# Designing a nanobody against an SgcJ/EcaC family oxidoreductase

How does a binder grip a surface that is both charged and greasy? This site on a bacterial SgcJ/EcaC family oxidoreductase sets acidic side chains beside leucines along a helix, with strands and loops close by. Covering the leucines is favorable, but polar groups stripped of water need new partners.

Target: MAVEKLYDDAWNQGDAGMLSSFFTPDAVIINPHGEVVEGRDEFKDLMGSLFLSRFKGSIHESKILRIHFLQGGVAVVDGEATVTEMSEQGDRSVTVVRFTDVMVKDSGRWLISDTRAYVFAPNQQS

Starting nanobody: QVQLVESGGGLVQAEGSLRLSCLVSGDDFGYSLLGWYRQAPGKQREFVARINALDKAKYADSVRGRFTISKDNSKKTLYLQMGSLQPEDTAVYYCRLFSIRAYWGQGTQVTVSS

All structures and outcomes here are computed, not measured. Numbering runs sequentially along each chain, not by an antibody scheme. Each round makes replacements in the binder that is best so far, called the reference, and they carry forward only if they improve on it.

1. Do Y31L, A53V and I100V compromise binding? Result: They don't; they are predicted to strengthen it, and this becomes the reference. In CDR2, A53 only grazes target L52, whereas valine rests against target S49 and L52. L31 keeps the tyrosine's contacts with those two residues and adds target S53, which binder D28 releases. V100 preserves the backbone hydrogen bond to target N31 and the packing against R54 and F55. Fuller coverage of the helix may explain the gain, though no replacement is tested alone.

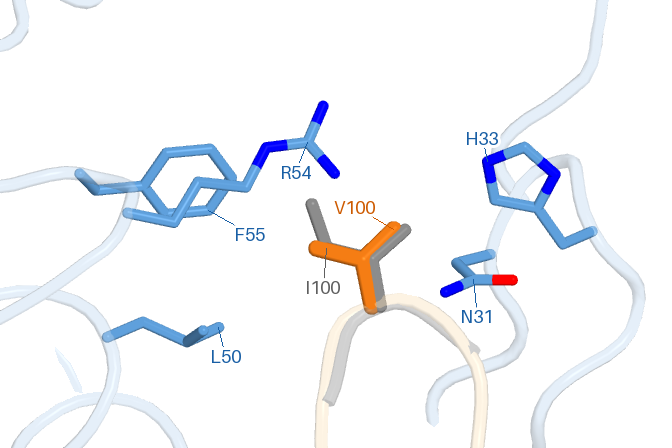
I100V, with the old side chain gray, the new one orange, and target N31, H33, L50, R54 and F55 blue. The close-ups each come from a single predicted structure, whose polar contacts are dashed; the text counts only contacts that most of the models share.

2. How would binding shift with L31F and R50H? Result: It would likely weaken greatly. The variant cannot be placed reliably on the target. In the reference, L31 lies against target L52 and S53, and R50 forms a salt bridge with target D45. Histidine, shorter and mostly neutral, probably cannot maintain that bridge, and phenylalanine's bulk may also matter.

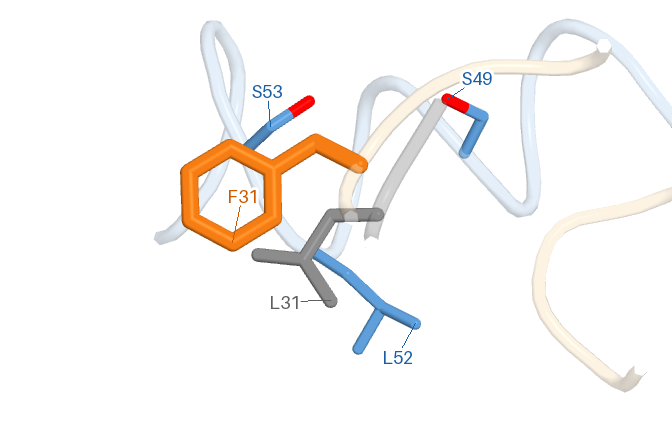
L31F overlaid on the reference pose, with target S49, L52 and S53.

3. Do D28N, G30A and F98Q make a better, worse or equivalent binder? Result: A far worse one is predicted. No convincing bound arrangement emerges. Binder D28 and G30 have no stable contacts, and F98 only brushes target E42 and L46, so the contacts do not explain the loss.

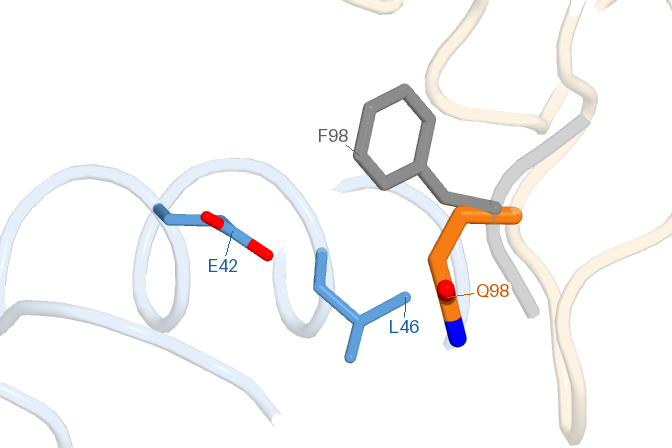
F98Q overlaid on the reference pose, with target E42 and L46.

4. Is binding compromised by L31V and A102V? Result: No, predicted binding is about the same, and the reference stays. V31 still touches target S53 but loses L52 and the backbone hydrogen bond to S49. V102 keeps its backbone bond to target E35 and adds packing there. Loss and gain may cancel.

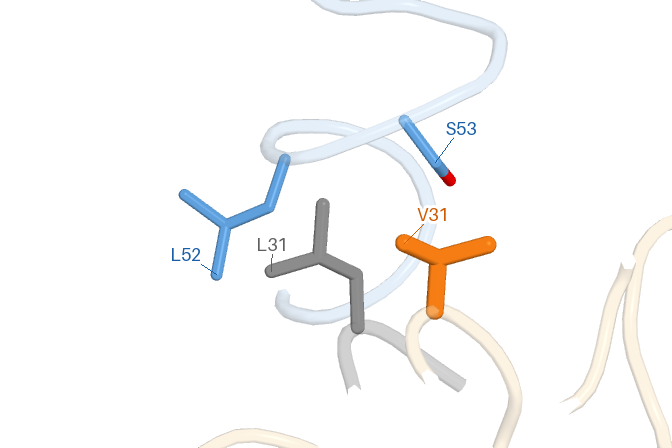
L31V beside target L52 and S53.

5. What happens if the binder takes on L31Y, R50K and R101Y? Result: Binding is expected to weaken sharply. K50 pairs with target E42 in place of arginine's bridge to D45, and binder K58 loses a bridge to target D41. Y101 stays against target H33 without arginine's hydrogen bond, while Y31 lets go of target S53. The disturbed polar contacts suggest that conserving a charge need not conserve its role.

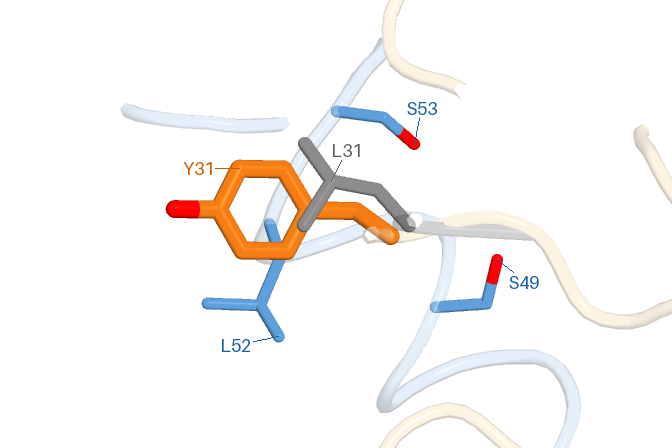
L31Y beside target S49, L52 and S53.

6. How would you evaluate L54E and D55G: better, worse or equivalent? Result: Better, by prediction, and both join the reference. Neither CDR2 position holds a steady contact with the target before or after, so the contacts offer no explanation. Glycine might ease the turn of the loop, but that is conjecture.

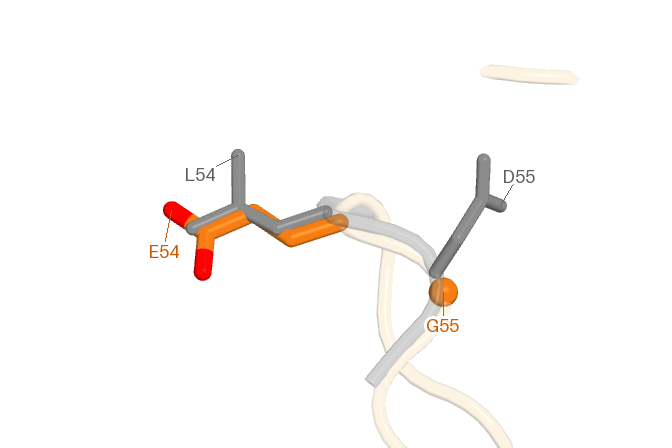
L54E and D55G, with no target residue near enough to draw.

7. Can you tell whether L31F and L33I compromise binding? Result: Yes, modelled binding suffers badly. I33 still sits against target D45 and L46 but lacks leucine's backbone hydrogen bond to S49, and binder V100 leaves target F55. There are gains: F31 reaches target S53, R96 bridges to target E42, and F98 meets target E35 and V37. These apparently cannot compensate. Isoleucine branches close to the backbone and may shift how the loop sits.

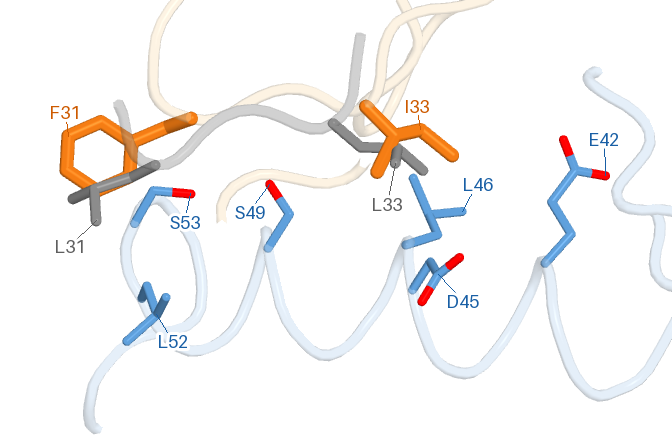
L33I and L31F with target D45, L46, S49, L52 and S53.

8. Which way would V53I, R96H and F98Y move binding? Result: It would likely weaken. I53 covers target S49 and L52 as valine does. H96 gives up arginine's marginal contact with target E35, while Y98 presses more firmly on target E42. Removing a positive charge near these acids may hurt, but the contacts identify no clear cause.

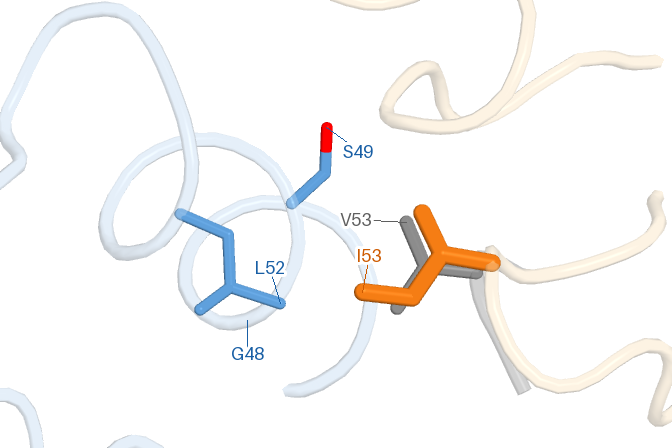
V53I beside target G48, S49 and L52.

9. Is a binder with L33S and A102I better, worse or equivalent? Result: Predicted to be worse. S33 adds hydrogen bonds to target S49 and the backbone of D45 but abandons L46. I102 adds packing on target E35, and binder Y37 and R50 gain polar contacts with target E42. Meanwhile, L31 loses target S49 and L52, and N52 loses its hydrogen bond to target D45. The new contacts seem a poor trade for the original fit.

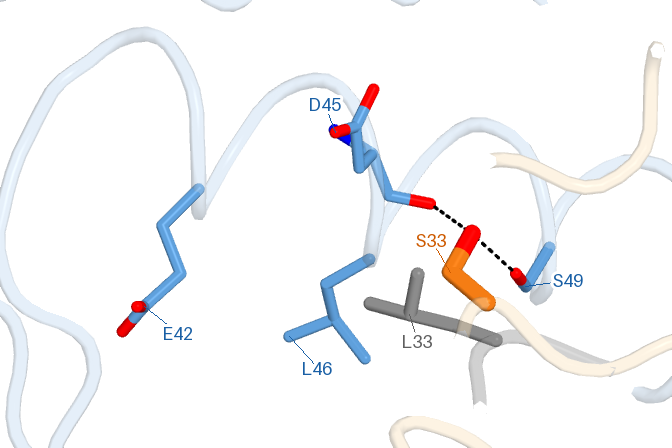
L33S beside target E42, D45, L46 and S49.

10. Do S32H and L33I impair binding? Result: Yes, a large loss is predicted. H32 merely skims target S49 and S53. I33 touches target S49 but again lacks the backbone hydrogen bond, and target D45 loses both its salt bridge with R50 and its hydrogen bond with N52. The repetition casts suspicion on isoleucine, although it has a companion replacement each time.

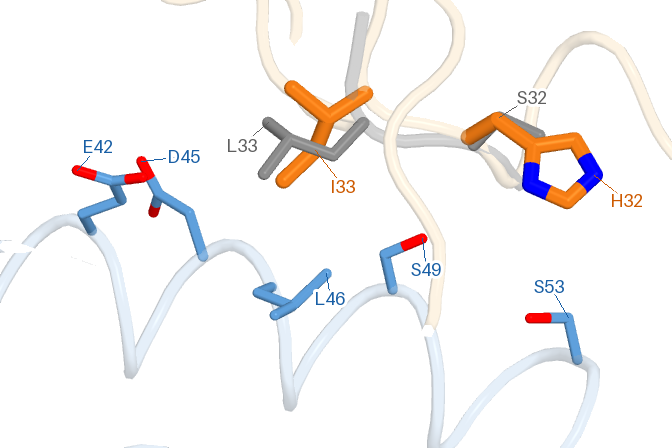
L33I and S32H with target D45, L46, S49 and S53.

11. How would binding respond to S32K, R50T and S99R? Result: It would probably fall steeply. There is no dependable model of this complex. Threonine cannot reproduce the R50 salt bridge to target D45, and long cations replace small serines near target S49, L46 and L50. Either lost pairing or crowding could be responsible.

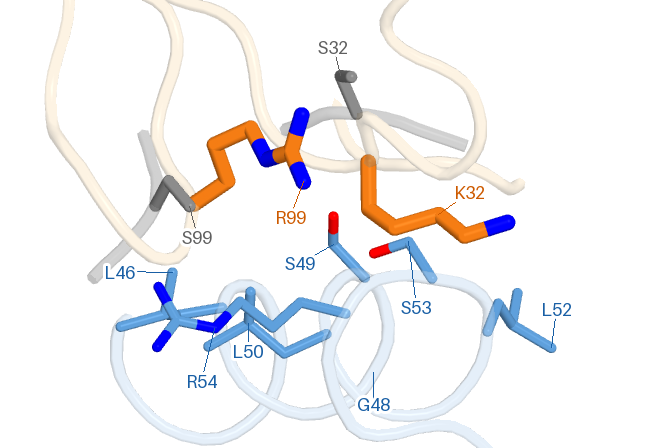
S99R and S32K overlaid on the reference pose, with target L46, S49, L50 and R54.

12. Where do R50I, F98K and R101D leave the binder: better, worse or equivalent? Result: Far worse, as computed. K98 forms salt bridges with target E35 and E42 and a hydrogen bond to the V36 backbone, and D101 gains a hydrogen bond to target H33. I50, however, loses arginine's hold on target E42 and D45. Bridges elsewhere appear unable to make up for what these replacements remove.

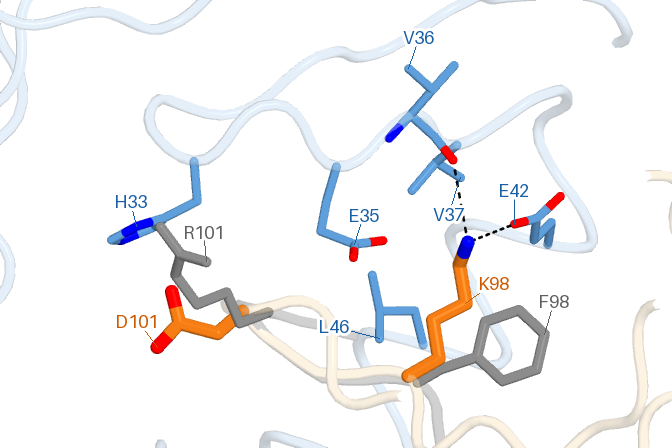
F98K and R101D with target H33, E35, V36 and E42.

13. Would G30A, L31Y and S99D compromise binding? Result: No, predicted binding is intact but no better, so the reference stands. A30 stays clear of the target, Y31 matches leucine's contacts with target S49 and L52, and D99 only brushes target L46, L50 and R54. Binder V100 picks up target H33. The main contacts survive, which probably explains the tolerance.

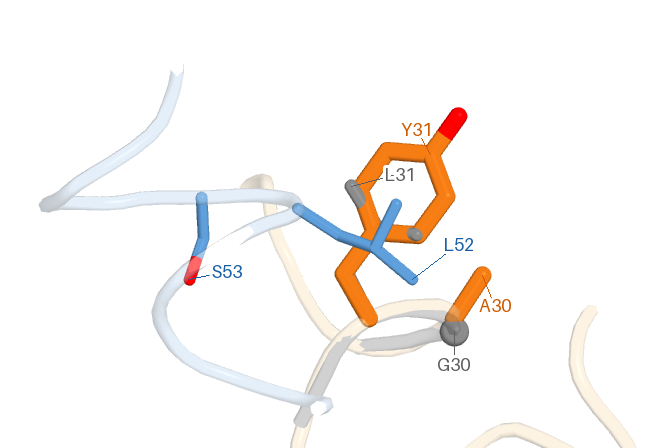
L31Y and G30A with target L52 and S53.

14. How would binding change with N52D and S99K? Result: It would likely weaken considerably. N52 hydrogen-bonds to target D45, whereas D52 sets one negative charge beside another. K99, like serine, hardly engages target L46 and L50. Repulsion is the plausible cause, and new contacts from K58 to target D45 and from V100 to target L50 bring no rescue.

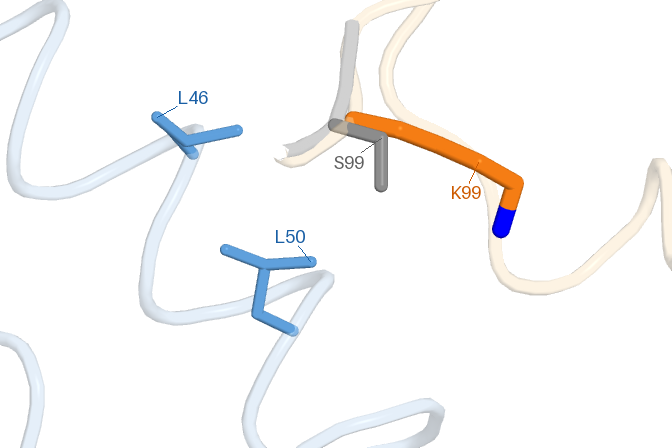
S99K beside target L46 and L50.

15. How do L31F, V53L and R96Y rate: better, worse or equivalent? Result: Far worse in the prediction. F31 lies against target L52 and S53 but loses the backbone bond to S49. L53 keeps valine's partners, Y96 grazes target E42, and binder F98 gains target E35, V37 and L46. Round 4 loses the same backbone bond without net harm, so the contacts do not fully explain this drop.

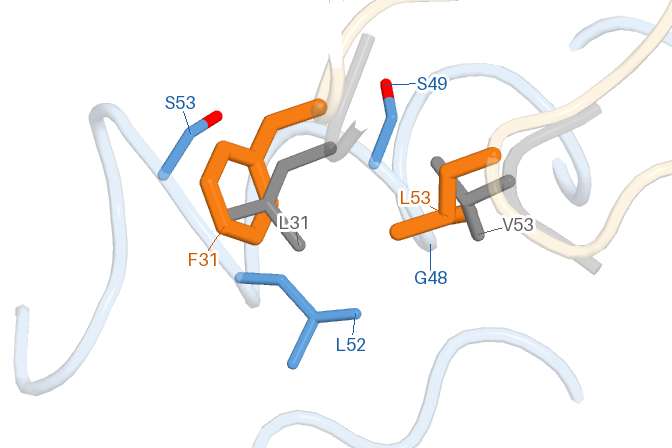
L31F and V53L with target G48, S49, L52 and S53.

16. Does binding suffer with L33V and F98P? Result: Yes, it is predicted to suffer severely. The variant finds no trustworthy placement. Valine shortens the side chain that covers target D45 and L46 and branches early, like isoleucine. Proline restricts the backbone and could reshape CDR3. Either might unseat the binder.

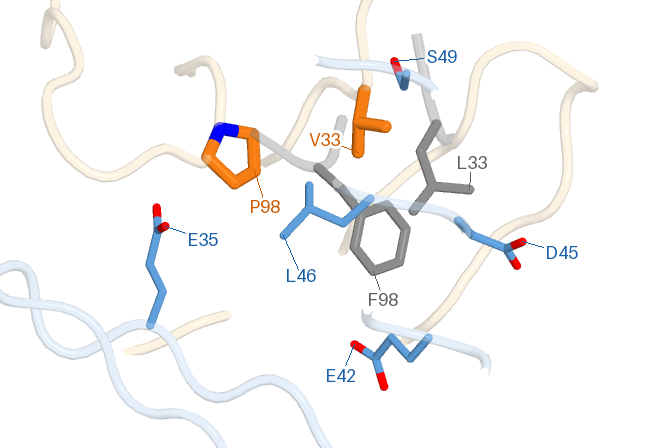
L33V and F98P with target E35, E42, D45, L46 and S49.

17. What shift would follow S32N, L33Q and A102F? Result: Binding is expected to become much weaker. With the complex too uncertain to read, we can only reason from the reference. Position 32 is peripheral, but glutamine puts a polar amide where L33 meets target L46, and phenylalanine may crowd the backbone bond between position 102 and target E35.

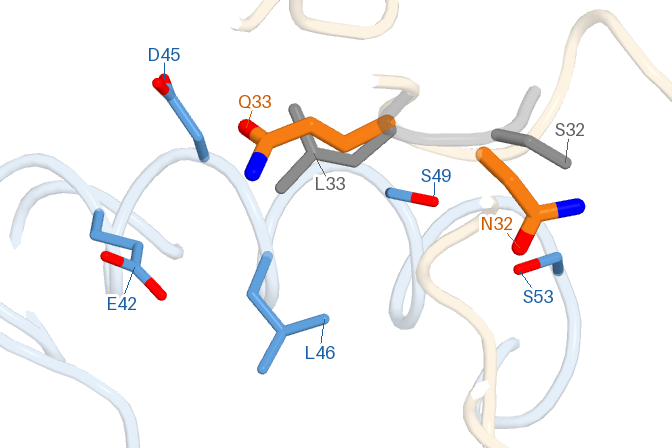
L33Q and S32N overlaid on the reference pose, with target D45, L46 and S49.

18. Do R50E, V100D and R101E give a better, worse or equivalent binder? Result: A far worse predicted binder. No credible docking emerges. E50 would face target E42 and D45 with a like charge, D100 would put a carboxylate against target F55, and E101 replaces the arginine resting on target H33. Repulsion from this acidic site is a reasonable inference.

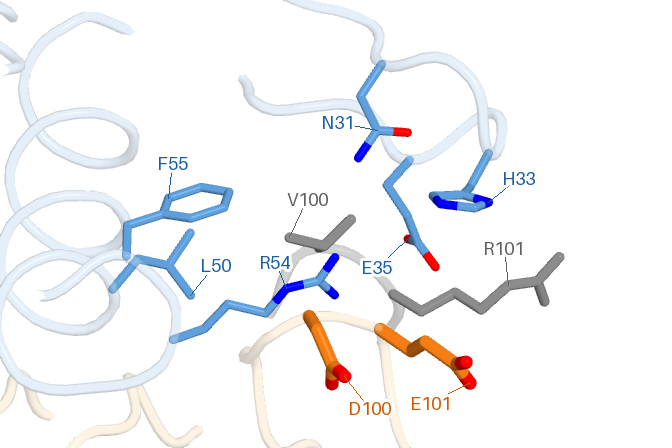
V100D and R101E overlaid on the reference pose, with target N31, H33, E35 and F55.

The best design overall comes from round 6 and carries Y31L, A53V, L54E, D55G and I100V. It is predicted to bind far better than the starting nanobody, and its interface is modelled with confidence.

Final nanobody: QVQLVESGGGLVQAEGSLRLSCLVSGDDFGLSLLGWYRQAPGKQREFVARINVEGKAKYADSVRGRFTISKDNSKKTLYLQMGSLQPEDTAVYYCRLFSVRAYWGQGTQVTVSS

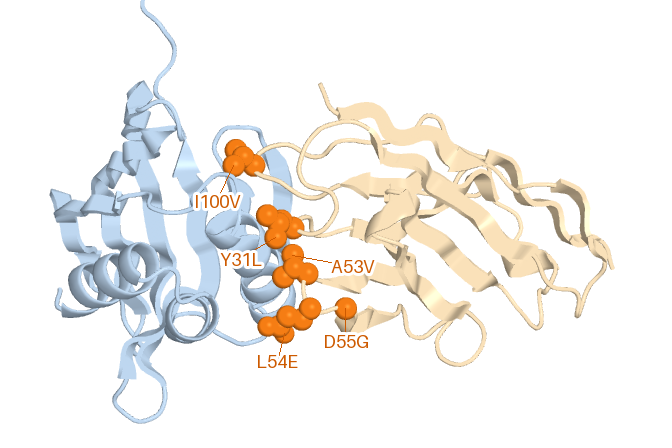
The whole final complex, with the target pale blue, the binder pale orange and side chains that differ from the start as orange spheres.

So what does this target want? Opposite the helix's acids, the predictions favor positive charges and hydrogen-bond donors: binder R50 bridges to target D45 and rests on E42, N52 hydrogen-bonds to target D45, and K58 pairs with target D41. Along the rest of the helix they favor moderately sized hydrophobic side chains. Binder L33 covers target D45 and L46 while its backbone bonds to S49, and V53 and L31 cover target L52, with tyrosine also tolerated at 31. In CDR3, V100 and A102 make backbone bonds to target N31 and E35, V100 offers target F55 a nonpolar surface, and R101 lies against target H33. E54 and G55 are favored as a pair, without steady contact.

The predictions argue against acids at binder positions 50 and 52. Every variant that replaces R50, L33 or F98, or puts phenylalanine at 31, also fares worse, though always alongside other replacements. Above all, they favor preserving the fit around target D45 and S49 over collecting new contacts elsewhere.